# A nanobody against an Alteromonadales DUF4177 domain-containing protein

Target sequence: MSKKIWNVKFIAGNPEIFTAVKIADKSPFTRAAANEAFENLASKGWRVWVEHVDTGERIAESSAEKQYSTQ

Starting nanobody (VHH): QVQLVESGGGLVQAGDSLRLACAASGITGSIDQMGWFRQAPGKEREYIARINWDDGSAYYADSVKGRYTISRDNAKNTAYLQMNSLKPEDTANYYCAALIKSAGPEYGELDDYWGQGTQVTVSS

A model of the two together, with the target as the first chain:
Amino acid sequence: MSKKIWNVKFIAGNPEIFTAVKIADKSPFTRAAANEAFENLASKGWRVWVEHVDTGERIAESSAEKQYSTQ
Amino acid sequence: QVQLVESGGGLVQAGDSLRLACAASGITGSIDQMGWFRQAPGKEREYIARINWDDGSAYYADSVKGRYTISRDNAKNTAYLQMNSLKPEDTANYYCAALIKSAGPEYGELDDYWGQGTQVTVSS
């Protein structure tokens, strides 16, 4: 069994106003599951990354910026 | 559907106090935090204060430190903004905002929600 040592984290809210780093539900993941969660969140426009639970090493990071409601 | 409704605005005189409330309804998950913002005519929207829902820790913009207090009532899904020593410069439309986790998203995604605003007018 692959080890569950990868957190998937994302920025929730409007980063100019609210800044909240959140850990995706079901974290920590195996490498494969983390990549699946990362791709899912990144495809929705979230600022998201994958990092090691102990060291904080980042192995994936989206370049997309979430479109936030201001209305 | 999630709704935020502000109340407590009005016309007051300089030096008065006023308490705003923001009630959230239609929540299927949980509130992460709530905050208050204001916008005066011809100006950009200004952050005022926010409160973390889990531990009640509060943060304030420098422009209102010492005069405003944010608090919450977990049972009522309501945040409050106590505004003391009001000045004409505090005249603005006051908006509530919240970061709320819905029950549906697979990874616990949160969204921001905004109220319609409540007007505060401070006369000299």

## The site

The site on this DUF4177 domain-containing protein spanned strand residues Phe10, Ala12, Ala20 and Lys22, loop residues including Ile17, Phe18, Asp25, Lys26 and Trp46, and a helical stretch from Glu36 to Lys44. The nanobody met it mainly through CDR3, with further contacts from CDR1, CDR2 and the framework. Numbering runs sequentially along each chain, not by an antibody scheme.

Every structure and effect described here came from a computer model, and nothing was measured in the lab. Each mutant was built from and compared with the working design, the best one so far, which was initially the starting nanobody. All edits were to the binder.

## The tip of CDR3

Glu106Trp replaced a residue that formed a salt bridge with the target's Lys26. Predicted binding was far weaker. The model could not place the mutant with confidence, possibly because an exposed charge pair had given way to a bulky, neutral ring.

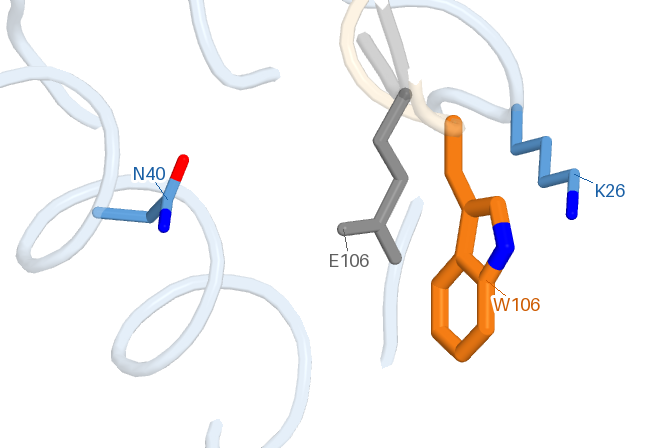
Glu106Trp near target Lys26 and Asn40, with the old side chain in gray, the new one in orange and target residues in blue. Each close-up shows one of several predicted models, with close polar atoms joined by dashes; the description keeps to bonds found in a majority of the models.

Gly108Ser added a small polar side chain where glycine had only brushed the target's Phe10 and Asp25. This was expected to hurt badly. No reliable complex emerged, a hint that glycine mattered for its size or flexibility.

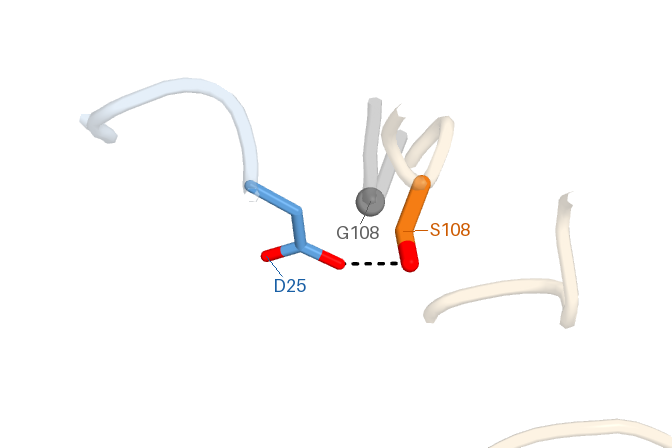
Gly108Ser beside target Asp25.

Tyr107Pro changed a residue that lay against the target's Ala24, Phe29, Ala37, Asn40 and Leu41 and shared a backbone hydrogen bond with Asp25. The mutant was much less likely to bind, by the model, and its placement was uncertain. Proline lacks both the aromatic ring and a backbone NH, so packing and hydrogen bonding may each have suffered.

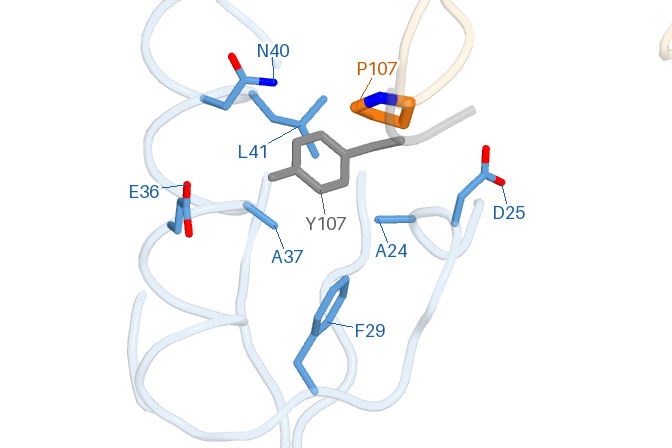
Tyr107Pro among target Ala24, Asp25, Phe29, Ala37, Asn40 and Leu41.

Gly108Pro put a rigid ring at the glycine near target Phe10 and Asp25. Predicted binding fell sharply, with no dependable pose. Glycine can adopt backbone angles closed to other residues, and the loop may have needed them.

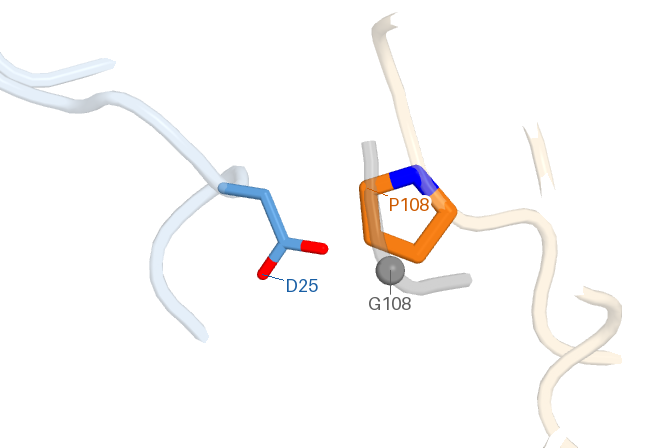
Gly108Pro beside target Asp25.

Gly108Leu gave the same lightly touching position a hydrophobic side chain. It was expected to be a far weaker binder and could not be docked convincingly. With polar, rigid and greasy replacements faring alike, the likely problem was having a side chain there at all.

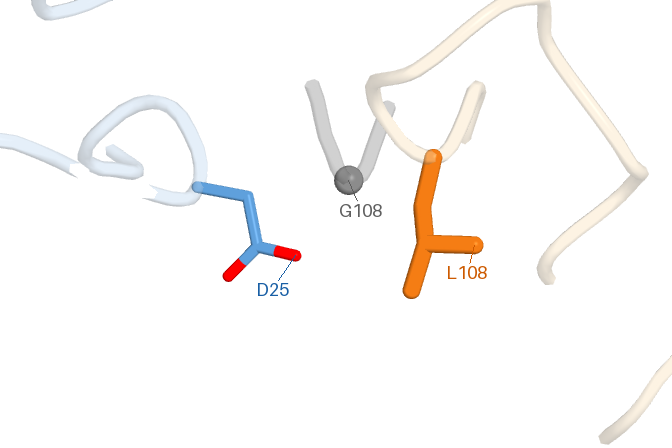
Gly108Leu beside target Asp25.

Tyr107Trp enlarged the aromatic residue lying between the target's Phe29 and its helix. The model made binding much less likely and offered no trustworthy arrangement. Aromatic character alone was apparently insufficient, and the recess may have suited tyrosine's particular shape.

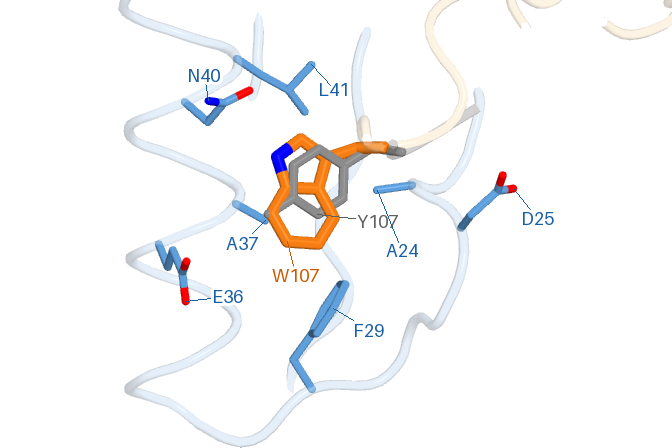
Tyr107Trp among target Ala24, Asp25, Phe29, Ala37, Asn40 and Leu41.

## CDR3 along the target's strands and helix

Leu99Glu + Tyr107Pro combined the earlier proline edit with a charge in place of a leucine that touched target Ala12, Gly13 and Phe18. Predicted binding was far weaker, and the complex was poorly defined. The proline had done this alone, so the result said little about Glu99.

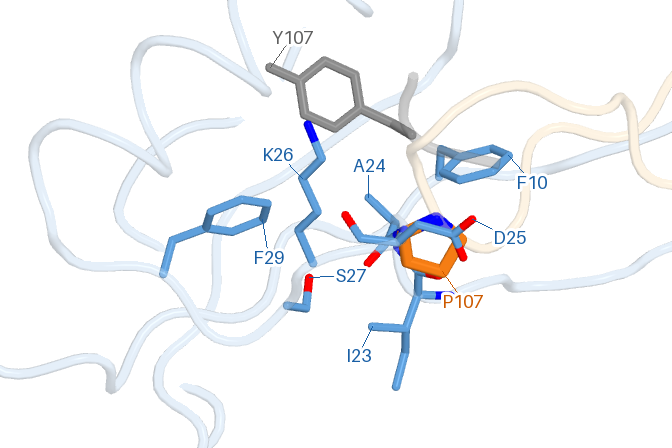
Tyr107Pro, with the mutant laid onto the earlier design's pose, near target Phe10, Ala24, Asp25, Lys26 and Phe29.

Leu99Phe offered an aromatic ring to that patch of Ala12, Gly13 and Phe18. The edit was expected to hurt. Phenylalanine kept the target's Gly13 and Phe18 but missed Ala12, suggesting that a flat ring fitted less well than a branched chain.

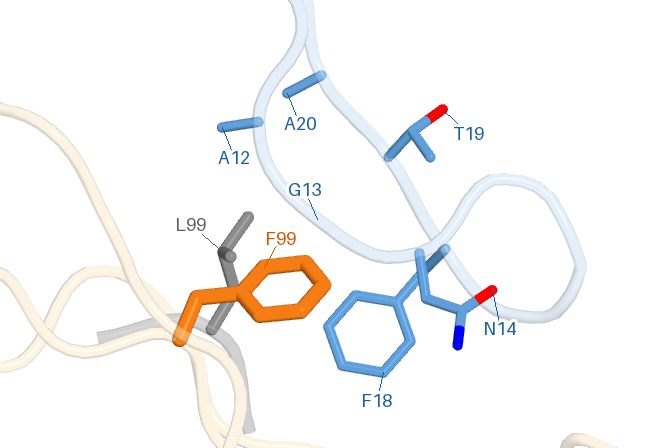
Leu99Phe near target Ala12, Gly13 and Phe18.

Leu99Pro shortened and stiffened the residue over the same patch. This mutant was less likely to bind, by the model. Proline reached only target Phe18, although the binder's Asp112 gained a hydrogen bond to the backbone of target Asn14. Both this and the phenylalanine mutant had lost Ala12, which may explain their shared outcome.

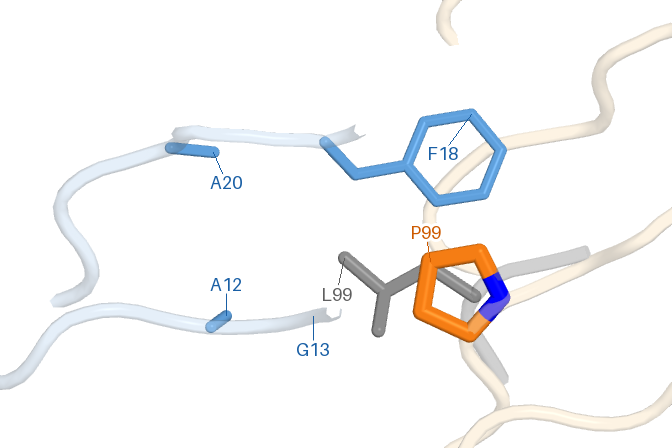
Leu99Pro near target Ala12, Gly13 and Phe18.

Leu110Glu introduced an acid where leucine rested on the target's Ala12 and Lys22. Predicted binding was stronger, and the mutant became the working design. Glutamate kept both contacts, while target Gly13 now met the binder's Asp112 instead of Leu99. No salt bridge appeared at position 110, but a negative charge near Lys22 was plausibly favorable.

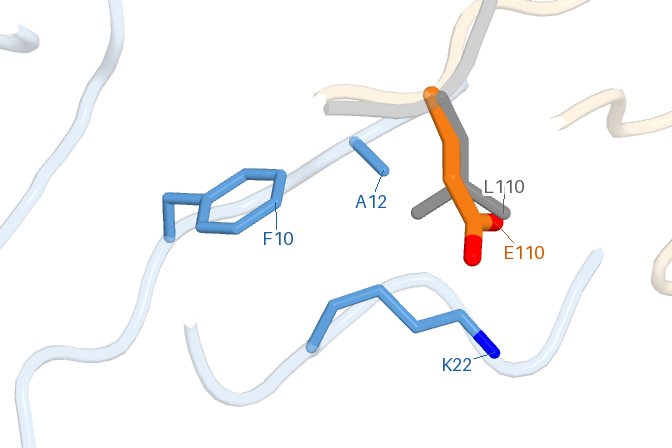
Leu110Glu near target Phe10, Ala12 and Lys22.

Glu109Val removed an acid that lay along target Leu41 and Trp46 and paired with Lys44. It was expected to be a much weaker binder. Valine touched Phe10 and Trp46 but lost Leu41 and the salt bridge, and the binder's Arg50 came away from target Phe18. Glutamate probably did two jobs, packing with its carbon chain and pairing with its charged tip.

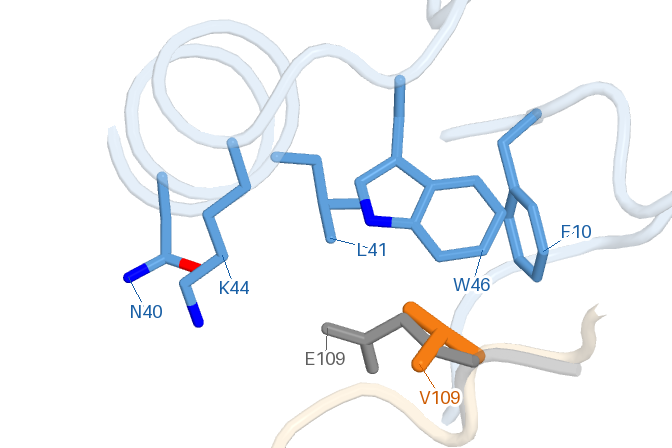
Glu109Val near target Phe10, Leu41, Lys44 and Trp46.

## Around the target's Phe18 and Lys22

Asp32Asn + Arg50Trp altered CDR1 and CDR2 together. Asp32 had formed a salt bridge with target Lys22, while Arg50 lay on Phe18 and hydrogen-bonded to Thr19. The pair was expected to hurt severely. Asn32 only grazed Lys22, Trp50 found no stable partner, and the binder's Asp112 lost target Gly13. Either edit could have been responsible.

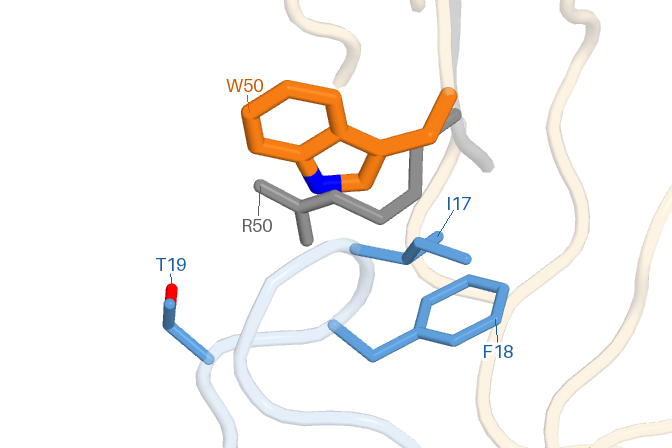
Arg50Trp near target Ile17, Phe18 and Thr19.

Asp32Leu, made alone, put a hydrophobic residue in place of that partner of Lys22. Predicted binding was far weaker, and the model settled on no convincing complex. Both mutants at this position had removed the acid, consistent with the salt bridge being important.

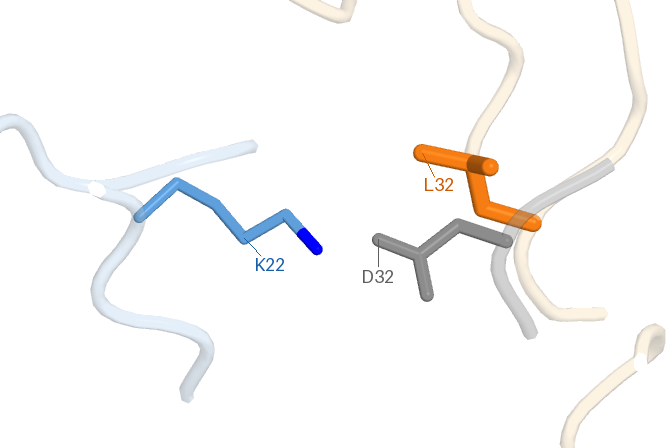
Asp32Leu beside target Lys22.

Ala98Val + Gly108Ala enlarged two small CDR3 residues, the first barely reaching target Phe18 and the second skimming Phe10 and Asp25. The mutant was far less likely to bind, by the model, and had no reliable pose. This matched the other Gly108 results, though Val98 may have contributed.

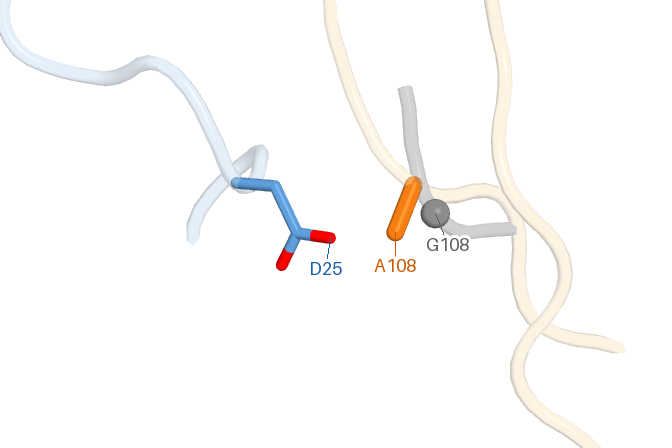
Gly108Ala beside target Asp25.

Arg50Gln substituted a shorter, neutral side chain for the arginine contacting target Phe18 and Thr19. Predicted binding was essentially unchanged, and the working design kept arginine. Glutamine stayed on Phe18 without the Thr19 hydrogen bond. Elsewhere, the binder's Asp112 gained target Ile17 and its Trp114 lost target Thr70. Neither arginine's charge nor its hydrogen bond seemed essential.

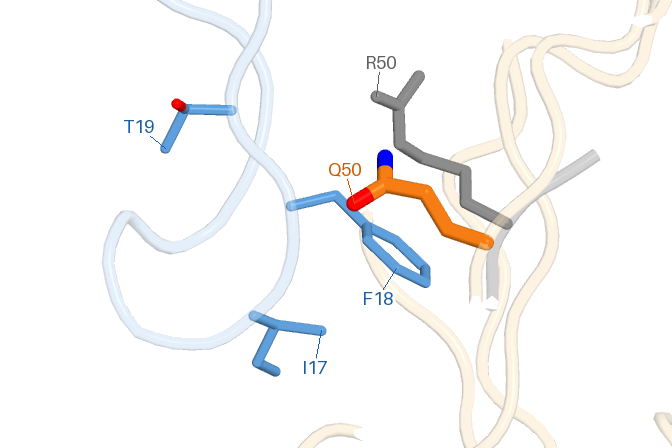
Arg50Gln near target Ile17, Phe18 and Thr19.

## The two sides of CDR3

Glu110Trp + Asp112Asn changed the glutamate on target Ala12 and Lys22 and the aspartate on Gly13 and Phe18. Together they were expected to help, and both entered the working design. Trp110 added Phe10 to its contacts, while Asn112 touched Gly13 and Ile17 and hydrogen-bonded to the backbone of Asn14 and Phe18. Among other shifts, the binder's Tyr47 gained target Phe18, Tyr107 lost Ala24 and Glu109 lost Leu41. This mutant alone could not show which edit deserved the credit.

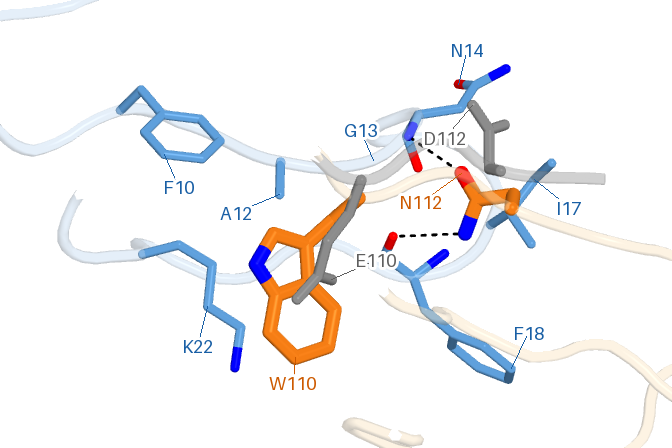
Glu110Trp + Asp112Asn near target Phe10, Ala12, Gly13, Asn14, Ile17, Phe18 and Lys22.

Trp110Glu returned the acid to the position now covering target Phe10, Ala12 and Lys22, leaving Asn112 in place. Binding became more likely again, by the model, and this mutant took over as the working design. Glu110 gave up Phe10 but formed a salt bridge with Lys22, and the binder's Tyr107 and Glu109 recovered Ala24 and Leu41.

The mutant differed from the earlier Leu110Glu design only by Asp112Asn, which isolated that edit as a predicted gain. Unlike a carboxylate, asparagine's amide can donate hydrogen bonds, which probably suited the target's exposed loop backbone.

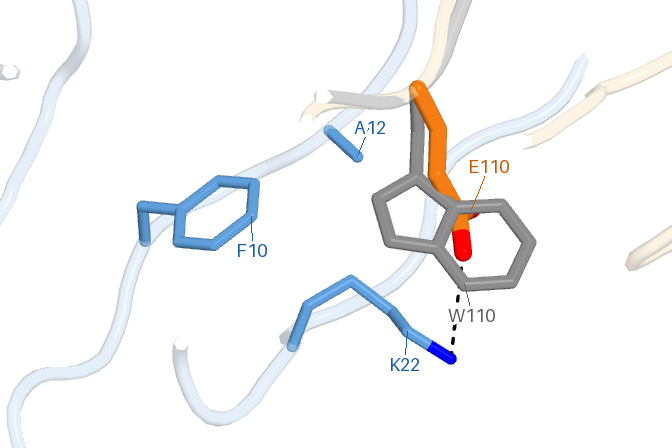
Trp110Glu near target Phe10, Ala12 and Lys22.

Lys101Phe exchanged the salt-bridge partner of target Asp25 for an aromatic ring. Predicted binding dropped steeply. The nanobody shifted, with Phe101 settling on Ala12 and Lys22. Some new packing appeared, but the binder's Asp32 and Glu106 lost their salt bridges and Leu99 left Ala12. Lys101 may therefore have helped hold the whole interface in register.

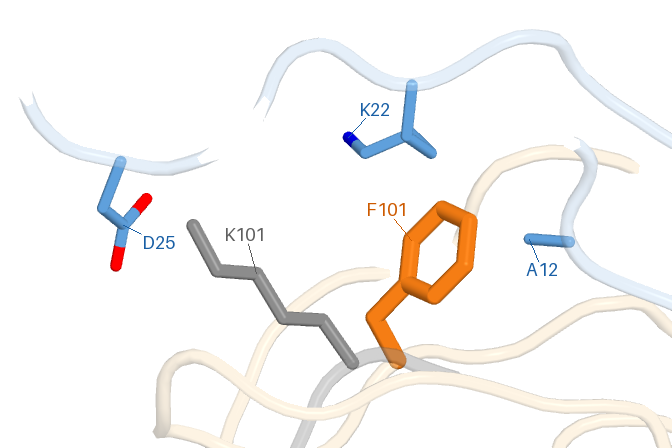
Lys101Phe near target Ala12, Lys22 and Asp25.

Lys101Arg + Tyr107Lys kept a positive charge opposite target Asp25 and placed another where tyrosine met Phe29 and the helix. This was expected to be a much weaker binder, so neither edit was kept. Arg101 hardly reached Asp25, and Lys107 touched only that residue. The binder's Glu106 also lost its bridge to Lys26, Leu99 lost Ala12 and Glu109 lost Leu41. Emptying the tyrosine's recess was a plausible cause, but the two edits were not separated.

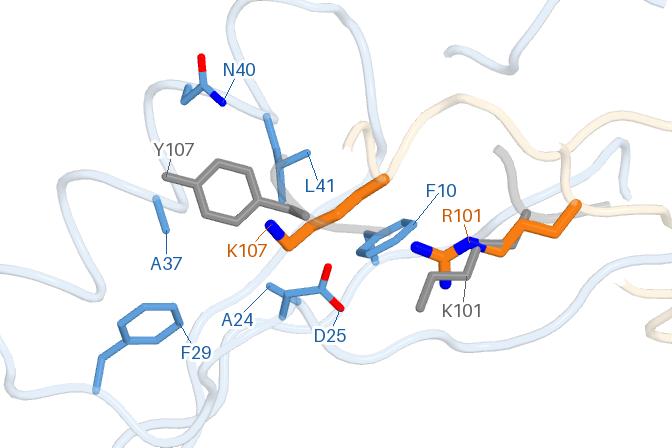
Lys101Arg + Tyr107Lys near target Asp25, Phe29, Ala37, Asn40 and Leu41.

## The whole interface

The best design carried Leu110Glu + Asp112Asn. Its predicted binding was far stronger than that of the starting nanobody, and its interface was modelled with confidence.

Final sequence: QVQLVESGGGLVQAGDSLRLACAASGITGSIDQMGWFRQAPGKEREYIARINWDDGSAYYADSVKGRYTISRDNAKNTAYLQMNSLKPEDTANYYCAALIKSAGPEYGEEDNYWGQGTQVTVSS

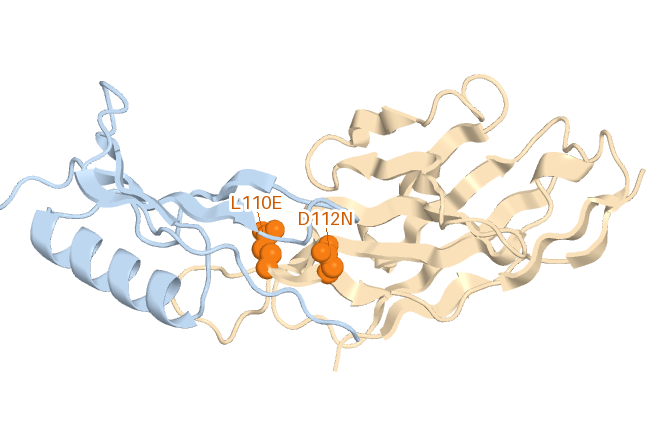
The final complex, with the target in pale blue, the binder in pale orange and the side chains that differ from the start as orange spheres.

## What this target wants from a binder

The predictions favored matched charges around a closely fitted CDR3. On the binder, that meant acids at 32 and 110 for target Lys22, at 106 for Lys26 and at 109 for Lys44, with lysine at 101 for Asp25. They also favored tyrosine at 107 against Phe29 and the helix, glycine at 108, leucine at 99 over Ala12 and Phe18, and asparagine at 112 for the backbone of Asn14 and Phe18.

Binder framework residues Phe37, Tyr47 and Trp114 covered the target's Ile17 and Phe18 patch, though they were never varied. Position 50 accepted glutamine about as well as arginine.

By the model, the changes to avoid were trading a salt bridge for a hydrophobic side chain, adding a side chain at 108, and replacing Tyr107 or Leu99 with either proline or a larger ring.